Q: The target is the transcription elongation factor GreA/GreB C-terminal domain-containing protein.

Target sequence: MSRAFTKERDDAPQPEPVLRKRVEELPARPDDLRVVGPGAHVVVEGVDAEPRTFTIAGYDETDLAAQRIGIDSPLAQALLGKRAGNRVVWHRPAGDRTLRIARVEYD

Starting nanobody binder, numbered sequentially like the target: EVKLVESGGGLVQPGGSLRLSCAASGSTFILNLMGWYRQTPGKQRDLVADIYGVSLIAYGDSVKGRFTISRDNTKNTVYLQMNSLKPEDTAVYYCYGHYNYRPPYWGQGTQVTVSS

Structure prediction before any mutation:
Amino acid sequence: MSRAFTKERDDAPQPEPVLRKRVEELPARPDDLRVVGPGAHVVVEGVDAEPRTFTIAGYDETDLAAQRIGIDSPLAQALLGKRAGNRVVWHRPAGDRTLRIARVEYD
Amino acid sequence: EVKLVESGGGLVQPGGSLRLSCAASGSTFILNLMGWYRQTPGKQRDLVADIYGVSLIAYGDSVKGRFTISRDNTKNTVYLQMNSLKPEDTAVYYCYGHYNYRPPYWGQGTQVTVSS
């Protein structure tokens, strides 16, 4: 039995807006440029077999038309700290989805 | 308040096509993830398709190759092109949308009926 549905009080387990905007310092670019961090261009492979590239942007800087995902987004959080060849699990409302990181690049 | 409104459902013969649309109104932000579920009475809800941004797509196994999801880069609108429709595609199709860690938003549903 999952009790994540009906929330009239603050006792139900669901994501709080833990990523609410606030002033804080972004993590530094990693020394190992094969690791996903701020500014990385991350090539992911998913269900459609075509690779897709996302750039890790700062807080509240998601721009989907430019394939930029804010570091505060669930997808970016699943990718951070991982490296090429890693599989990551992206938790989303439709269910978990496994993606593979094909490449990590920086300018 | 974010509201999702589906359109484009209806009655169609087997082998036919329909195009569903879903638009969000009342939002100050662009939903990261938009998609479709369908519900047949007495059965579990099935993921039909969803799309993150304009490019990261997932399809349910029963619709791969027949349905195509897409969305406009700058709008909170998602489309579902349904081709080669079969009687088993008959269901209420619900749009959903999601932004980061907020609870997901759901539409009211639109009926699709595939029958001779």

A: Every structure here, and every judgment that binding rises, falls or holds, is computed rather than measured.

Q: The first trial is I30V/L56Q. Binder I30, in CDR1, has no stable contact, while L56, in CDR2, lies against target F54, W90, R97 and L99. Is binding lost?

A: Yes, predicted binding declines sharply, and no reliable complex emerges. Polar glutamine may give up leucine's hydrophobic packing with nothing to compensate, though I30V could also contribute.

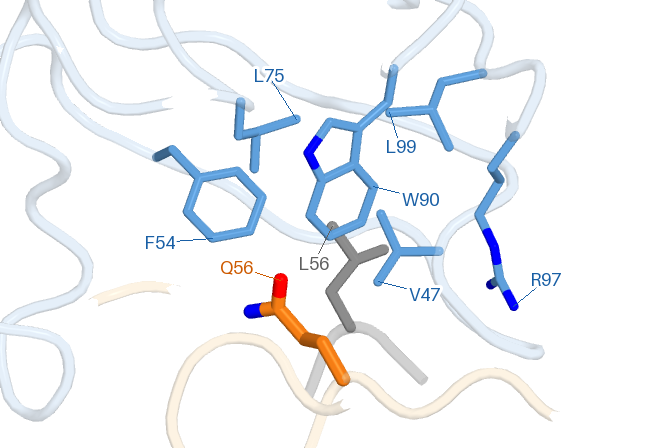
L56Q near target F54, W90, R97 and L99, with the old side chain gray, the new one orange and target residues blue. In every panel, a dashed line is a polar contact in that particular model; only those that persist from model to model count as bonds in the text.

Q: I30A/P104N changes the same CDR1 residue and a CDR3 proline that rests on target P93. Is the interaction likely to be reinforced?

A: No, likely undermined, and badly, with no dependable placement. Asparagine lacks proline's rigidity and nonpolar ring. Both trials also shrink binder I30, which might support its own loop.

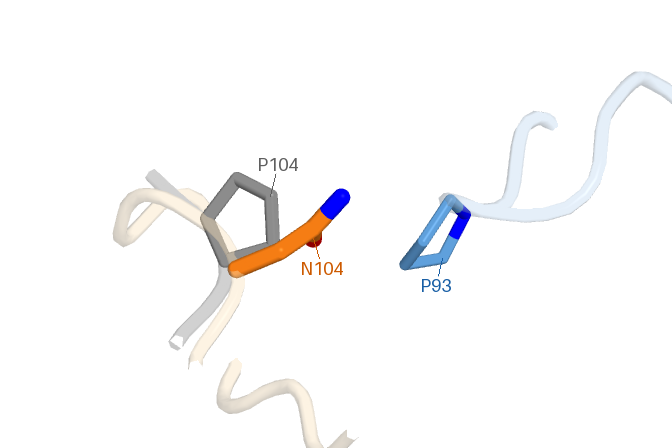
P104N beside target P93.

Q: In A58D/H98Q, binder A58 in CDR2 touches target R97, and H98 in CDR3 touches target P93. What is the net effect?

A: A net gain in predicted binding, making this the current lead. D58 forms salt bridges with target R92 and R97, and Q98 stays against P93. Binder L33 also reaches target W90, and W106 reaches P93. A negative charge beside these arginines is the likeliest benefit, though neither replacement is tested alone.

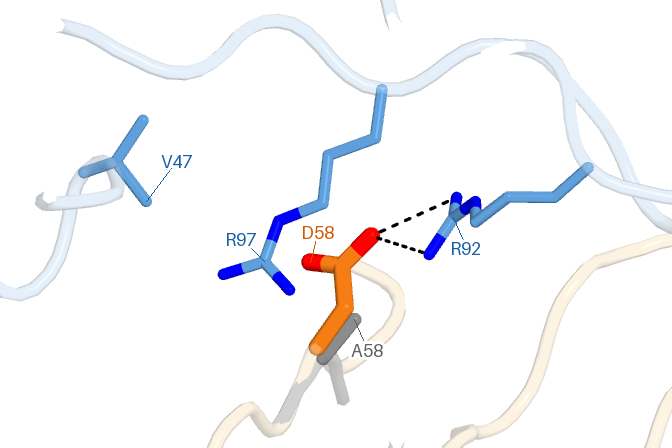
A58D with target V47, R92 and R97.

Q: Next is L33Q/S55L/Y96K. Binder L33 contacts target W90 and R92, S55 has a backbone hydrogen bond to target R52, and Y96 covers target P93 and A94. Claim: the variant and the current lead bind about equally. True or false?

A: False; the variant is predicted to bind far worse. Q33 only grazes target R92, K96 hardly reaches P93, and L55 trades R52 for F54. Despite some new contacts elsewhere, binder Y52 loses target F54 and I69. Polar groups at 33 and 96 probably suit this largely nonpolar surface poorly.

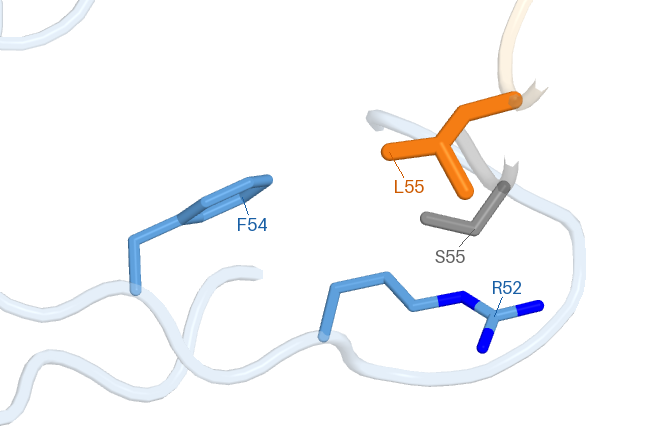
S55L with target R52 and F54.

Q: D50E/L56N alters two CDR2 residues. Binder D50 pairs with target R92, and L56 sits among target V44, F54, W90, R97 and L99. Does binding suffer?

A: Yes, it is predicted to fall steeply, and the binder's position is uncertain. Glutamate keeps the charge but adds length, while asparagine gives up hydrophobic surface. Either could matter in this version of the loop.

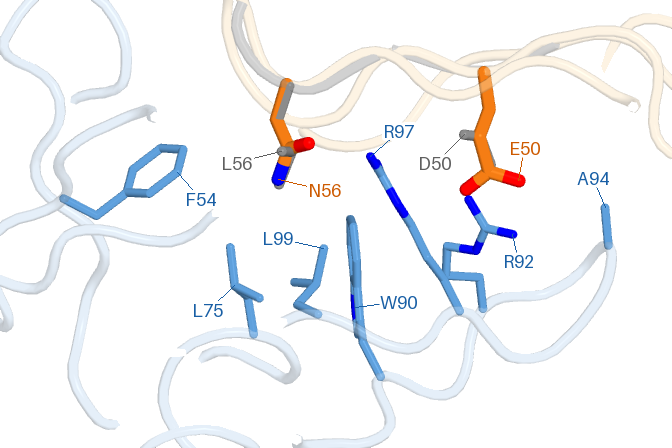
D50E/L56N overlaid on the earlier design's pose, near target F54, W90 and R92.

Q: Consider D50E/V54A. Binder D50 has its salt bridge to target R92, and V54, also in CDR2, makes no lasting contact. Is the interaction likely to be strengthened?

A: No, likely much weakened. E50 keeps the salt bridge, and A54 makes no lasting contact either. Binder Y37 gains target A94, but I57 loses its backbone hydrogen bond to target R97, and W106 leaves P93. These shifts don't clearly explain so large a drop.

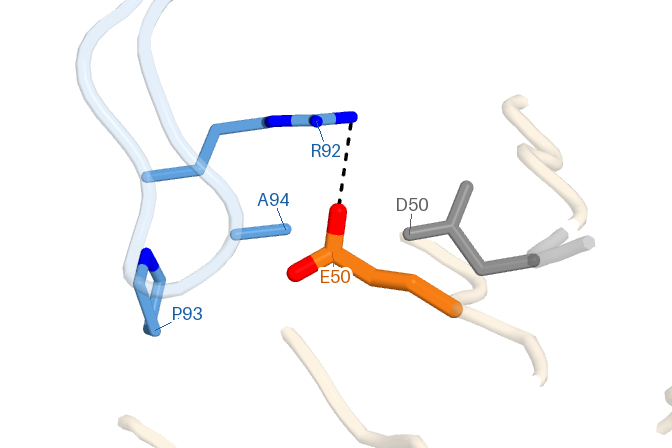
D50E with target R92, P93 and A94.

Q: In G53L/L56K/Y101R, binder G53 in CDR2 skims target L64, L56 occupies the patch around target F54 and W90, and Y101 in CDR3 meets target S73, P74 and Q77. What is the net effect?

A: A large net loss in predicted binding, without a trustworthy complex. Lysine would bring positive charge into a hydrophobic patch bordered by target R97, a plausible penalty, though the other replacements may share responsibility.

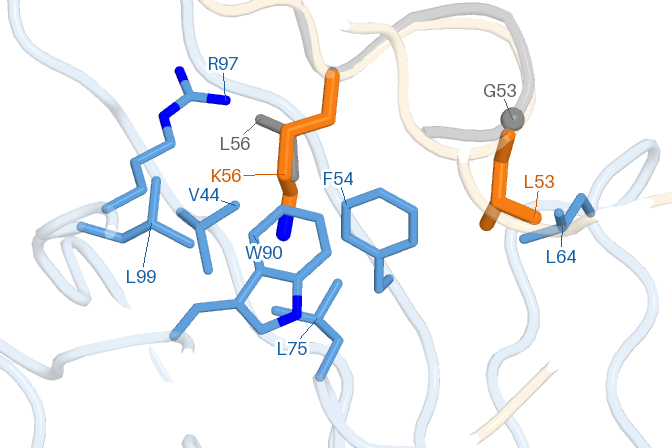
G53L/L56K overlaid on the earlier design's pose, near target F54, L64, W90 and R97.

Q: Now L33I/D50G/Y52V. Binder L33 touches target W90 and R92, D50 pairs with R92, and Y52 in CDR2 nestles among target F54, L64, I69, L75 and W90. Claim: binding stays about the same. True or false?

A: False; modelled binding is far worse, and no clear arrangement appears. Glycine cannot form the salt bridge, and valine is probably too small to fill the tyrosine's place.

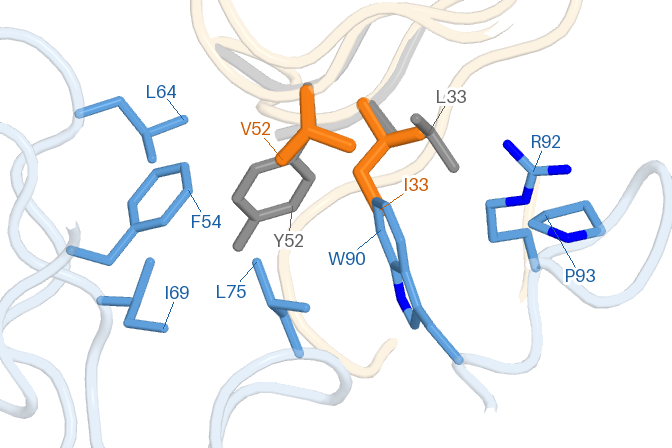
L33I/Y52V overlaid on the earlier design's pose, near target F54, I69, W90 and R92.

Q: With G53L/L56N/Y101N, binder G53 again starts at the edge of target L64, L56 on the F54 and W90 patch, and Y101 by target S73, P74 and Q77. Is binding lost?

A: No, the prediction is a gain, and this becomes the current lead. L53 packs against target F54, L64, Q67 and I69. N56 contacts target V47, R52 and F54 and hydrogen bonds to Q67, while N101 touches D72. Binder V54 now meets target L64 and A65, and L33 moves from W90 and R92 to P93.

G53L and L56N each appeared in a losing variant, so context matters. Leucine at 53 plausibly supplies a new hydrophobic anchor, letting 56 take a polar role.

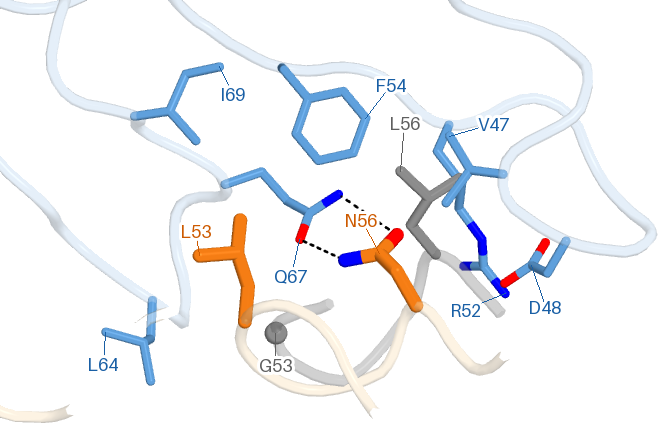
G53L/L56N with target V47, F54, L64, Q67 and I69.

Q: L53K/Y99F replaces that leucine, which contacts target F54, L64, Q67 and I69, and a CDR3 tyrosine that brushes target D60. Is the interaction likely to be reinforced?

A: No, likely greatly undermined. The binder docks differently, with K53 salt-bridged to target D72 and F99 making no consistent contact. The new charge pair apparently cannot make up for leaving the hydrophobic site.

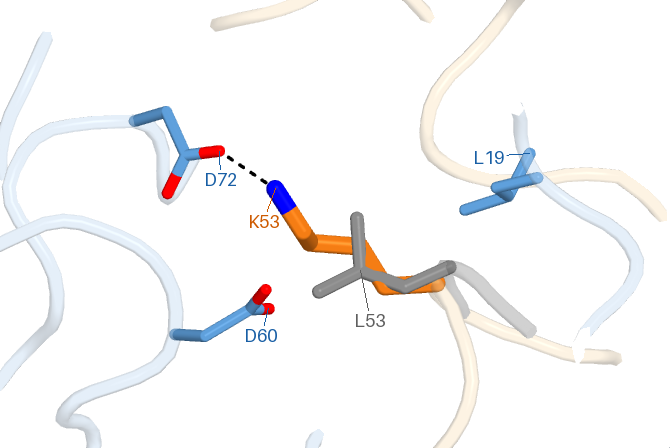
L53K, with the old binder overlaid on the new pose, near target L19, D60 and D72.

Q: In L53F/N100V, binder L53 sits in that same site, and N100 in CDR3 hydrogen bonds to target D60. What is the net effect?

A: A heavy net loss is predicted, with no convincing docking. Phenylalanine may be the wrong shape for leucine's niche, and valine's side chain cannot hydrogen bond.

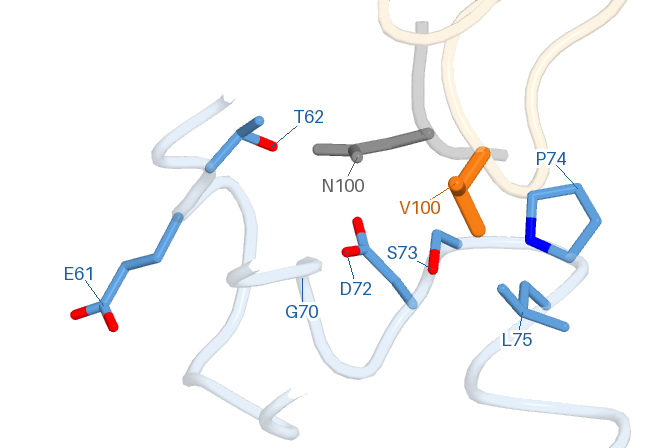
N100V overlaid on the earlier design's pose, near target T62, D72, S73 and P74.

Q: For S55L/N100D, binder S55 lightly touches target D48 and R52, and N100 has its bond to target D60. Claim: the variant matches the current lead. True or false?

A: False; it is expected to bind far worse, and its placement is unresolved. Aspartate would face negatively charged target D60, suggesting repulsion. S55L has also appeared in an earlier loss, so it may contribute.

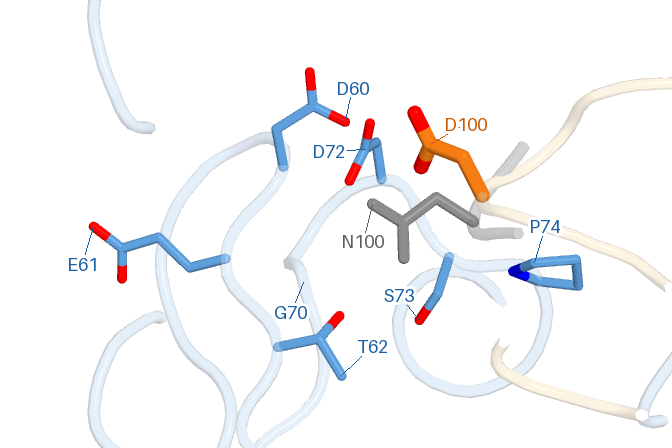
N100D overlaid on the earlier design's pose, near target D60, E61, T62 and D72.

Q: D50E/V54A returns on the current lead, where binder D50 pairs with target R92 and V54 rests on target L64 and A65. Does binding decline?

A: No, it is predicted to improve, and both replacements are carried forward. E50 keeps the salt bridge, and A54 touches target L64 and forms a backbone-to-backbone hydrogen bond with it. Some contacts go, including binder N100's bond to target D60.

The same pair did badly when residue 54 had no stable contact. Now that it lies against the target, a smaller side chain may let the backbones approach.

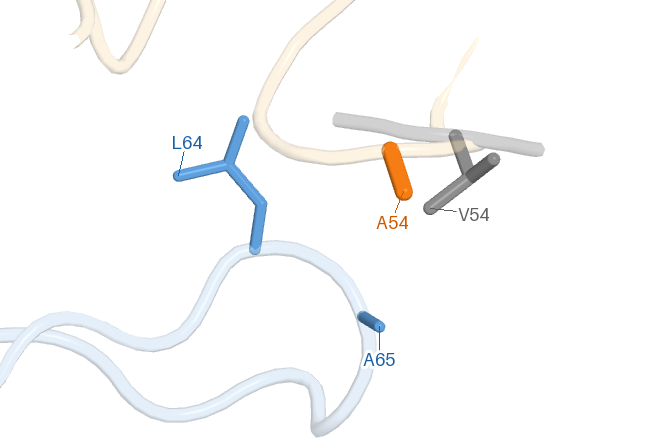
V54A with target L64 and A65.

Q: In L31V/L53M/Q98W, binder L31 in CDR1 grazes target L64, L53 fills the site by target F54 and I69, and Q98 touches target P93. Is a stronger interaction likely?

A: No, a much weaker one is likely, and no credible complex results. Flexible methionine may fit less snugly than leucine, and tryptophan may crowd target P93, but these effects cannot be separated.

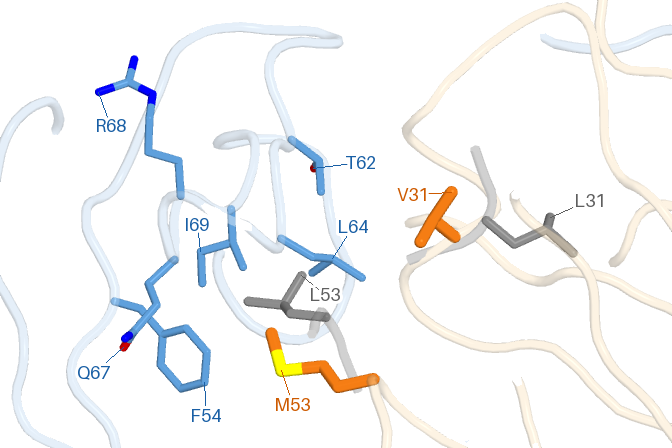
L31V/L53M near target F54, L64, Q67 and I69.

Q: Y99A/R102V changes CDR3, where binder Y99 now hydrogen bonds to target D60 and R102 has no regular partner. What is the net effect?

A: A net loss in predicted binding, clear but milder than the earlier ones. A99 has no persistent contact, and V102 just reaches target F5. Losing the hydrogen bond may outweigh gains elsewhere, such as binder L33 on target W90.

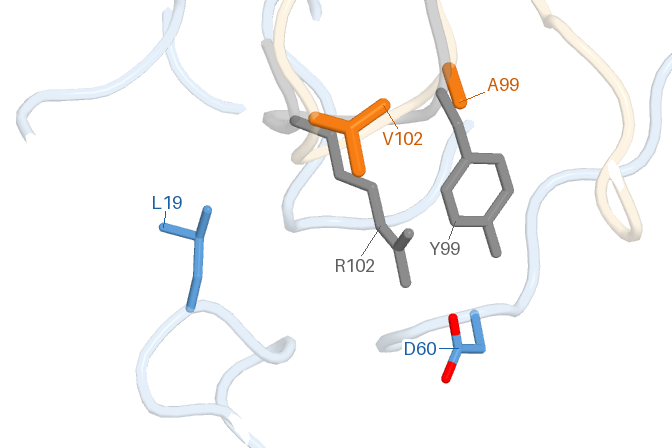
Y99A/R102V with target L19 and D60.

Q: In I57R/P103A, the backbone of binder I57 in CDR2 hydrogen bonds to target D48, and P103 in CDR3 has no stable contact. Claim: binding is about equal to the current lead's. True or false?

A: False; the variant is predicted to bind better and becomes the current lead. R57 keeps the backbone bond, and A103 brushes target Q14. Binder L33 regains target W90, and Y96 regains A94. Arginine near acidic D48 may help, but no salt bridge appears, so the cause is unclear.

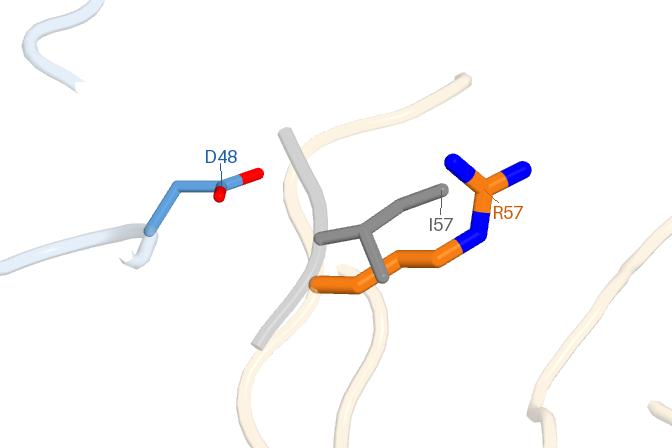
I57R beside target D48.

Q: N56L/A103P restores two starting residues. Binder N56 touches target V47 and F54 and hydrogen bonds to Q67, while A103 skims target Q14. Is binding lost?

A: Yes, predicted binding drops sharply, with no reliable placement. Earlier leads tolerated P103, which points toward N56L. With leucine at 53, position 56 seems better served by a small hydrogen-bonding side chain.

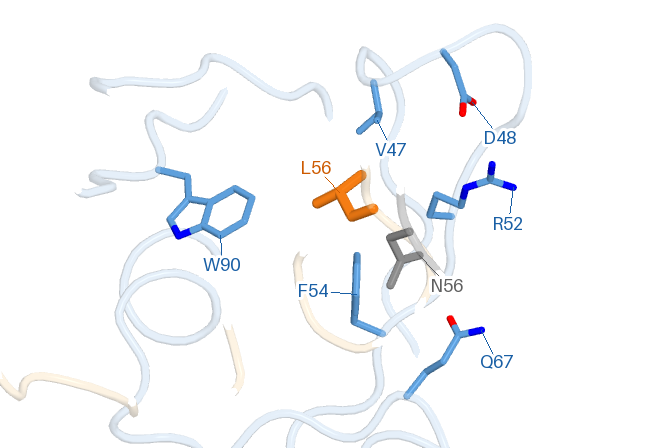
N56L with target V47, F54, Q67 and W90.

Q: Which design is best overall?

A: The one carrying D50E/G53L/V54A/L56N/I57R/A58D/H98Q/Y101N/P103A. Its modelled interface is confident, and it is predicted to bind far better than the start.

Final sequence: EVKLVESGGGLVQPGGSLRLSCAASGSTFILNLMGWYRQTPGKQRDLVAEIYLASNRDYGDSVKGRFTISRDNTKNTVYLQMNSLKPEDTAVYYCYGQYNNRAPYWGQGTQVTVSS

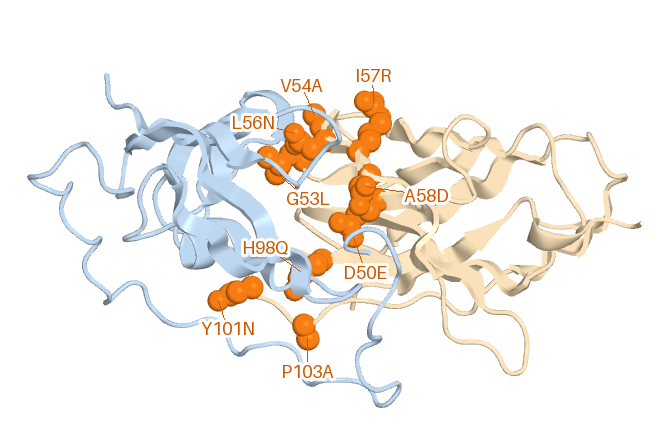
The whole final complex, with the target pale blue, the binder pale orange and side chains that differ from the start as orange spheres.

Q: What does this target want from a binder?

A: The predictions favor an interface centered on CDR2. Binder Y52 and L53 supply aromatic and branched hydrophobic packing around target F54 and I69. Alongside them, small A54 bonds to the backbone of target L64, and N56 bonds to target Q67. Acidic side chains at binder 50 and 58 meet the target's arginines, E50 pairing with R92 and D58 with R3 and R97.

Binder L33, Y96, Q98, P104 and W106 gather around target P93, while neutral, polar N100 hydrogen bonds to target D60 and T62.

The predictions disfavor variants that shrink binder 30 or 52, remove the acid at 50, replace L53, put leucine at 55, or place valine or aspartate at 100. All these changes came with others, so the warnings are tentative. Positions 50, 53, 54 and 56 are best judged together, since the same replacements appear in both gains and losses.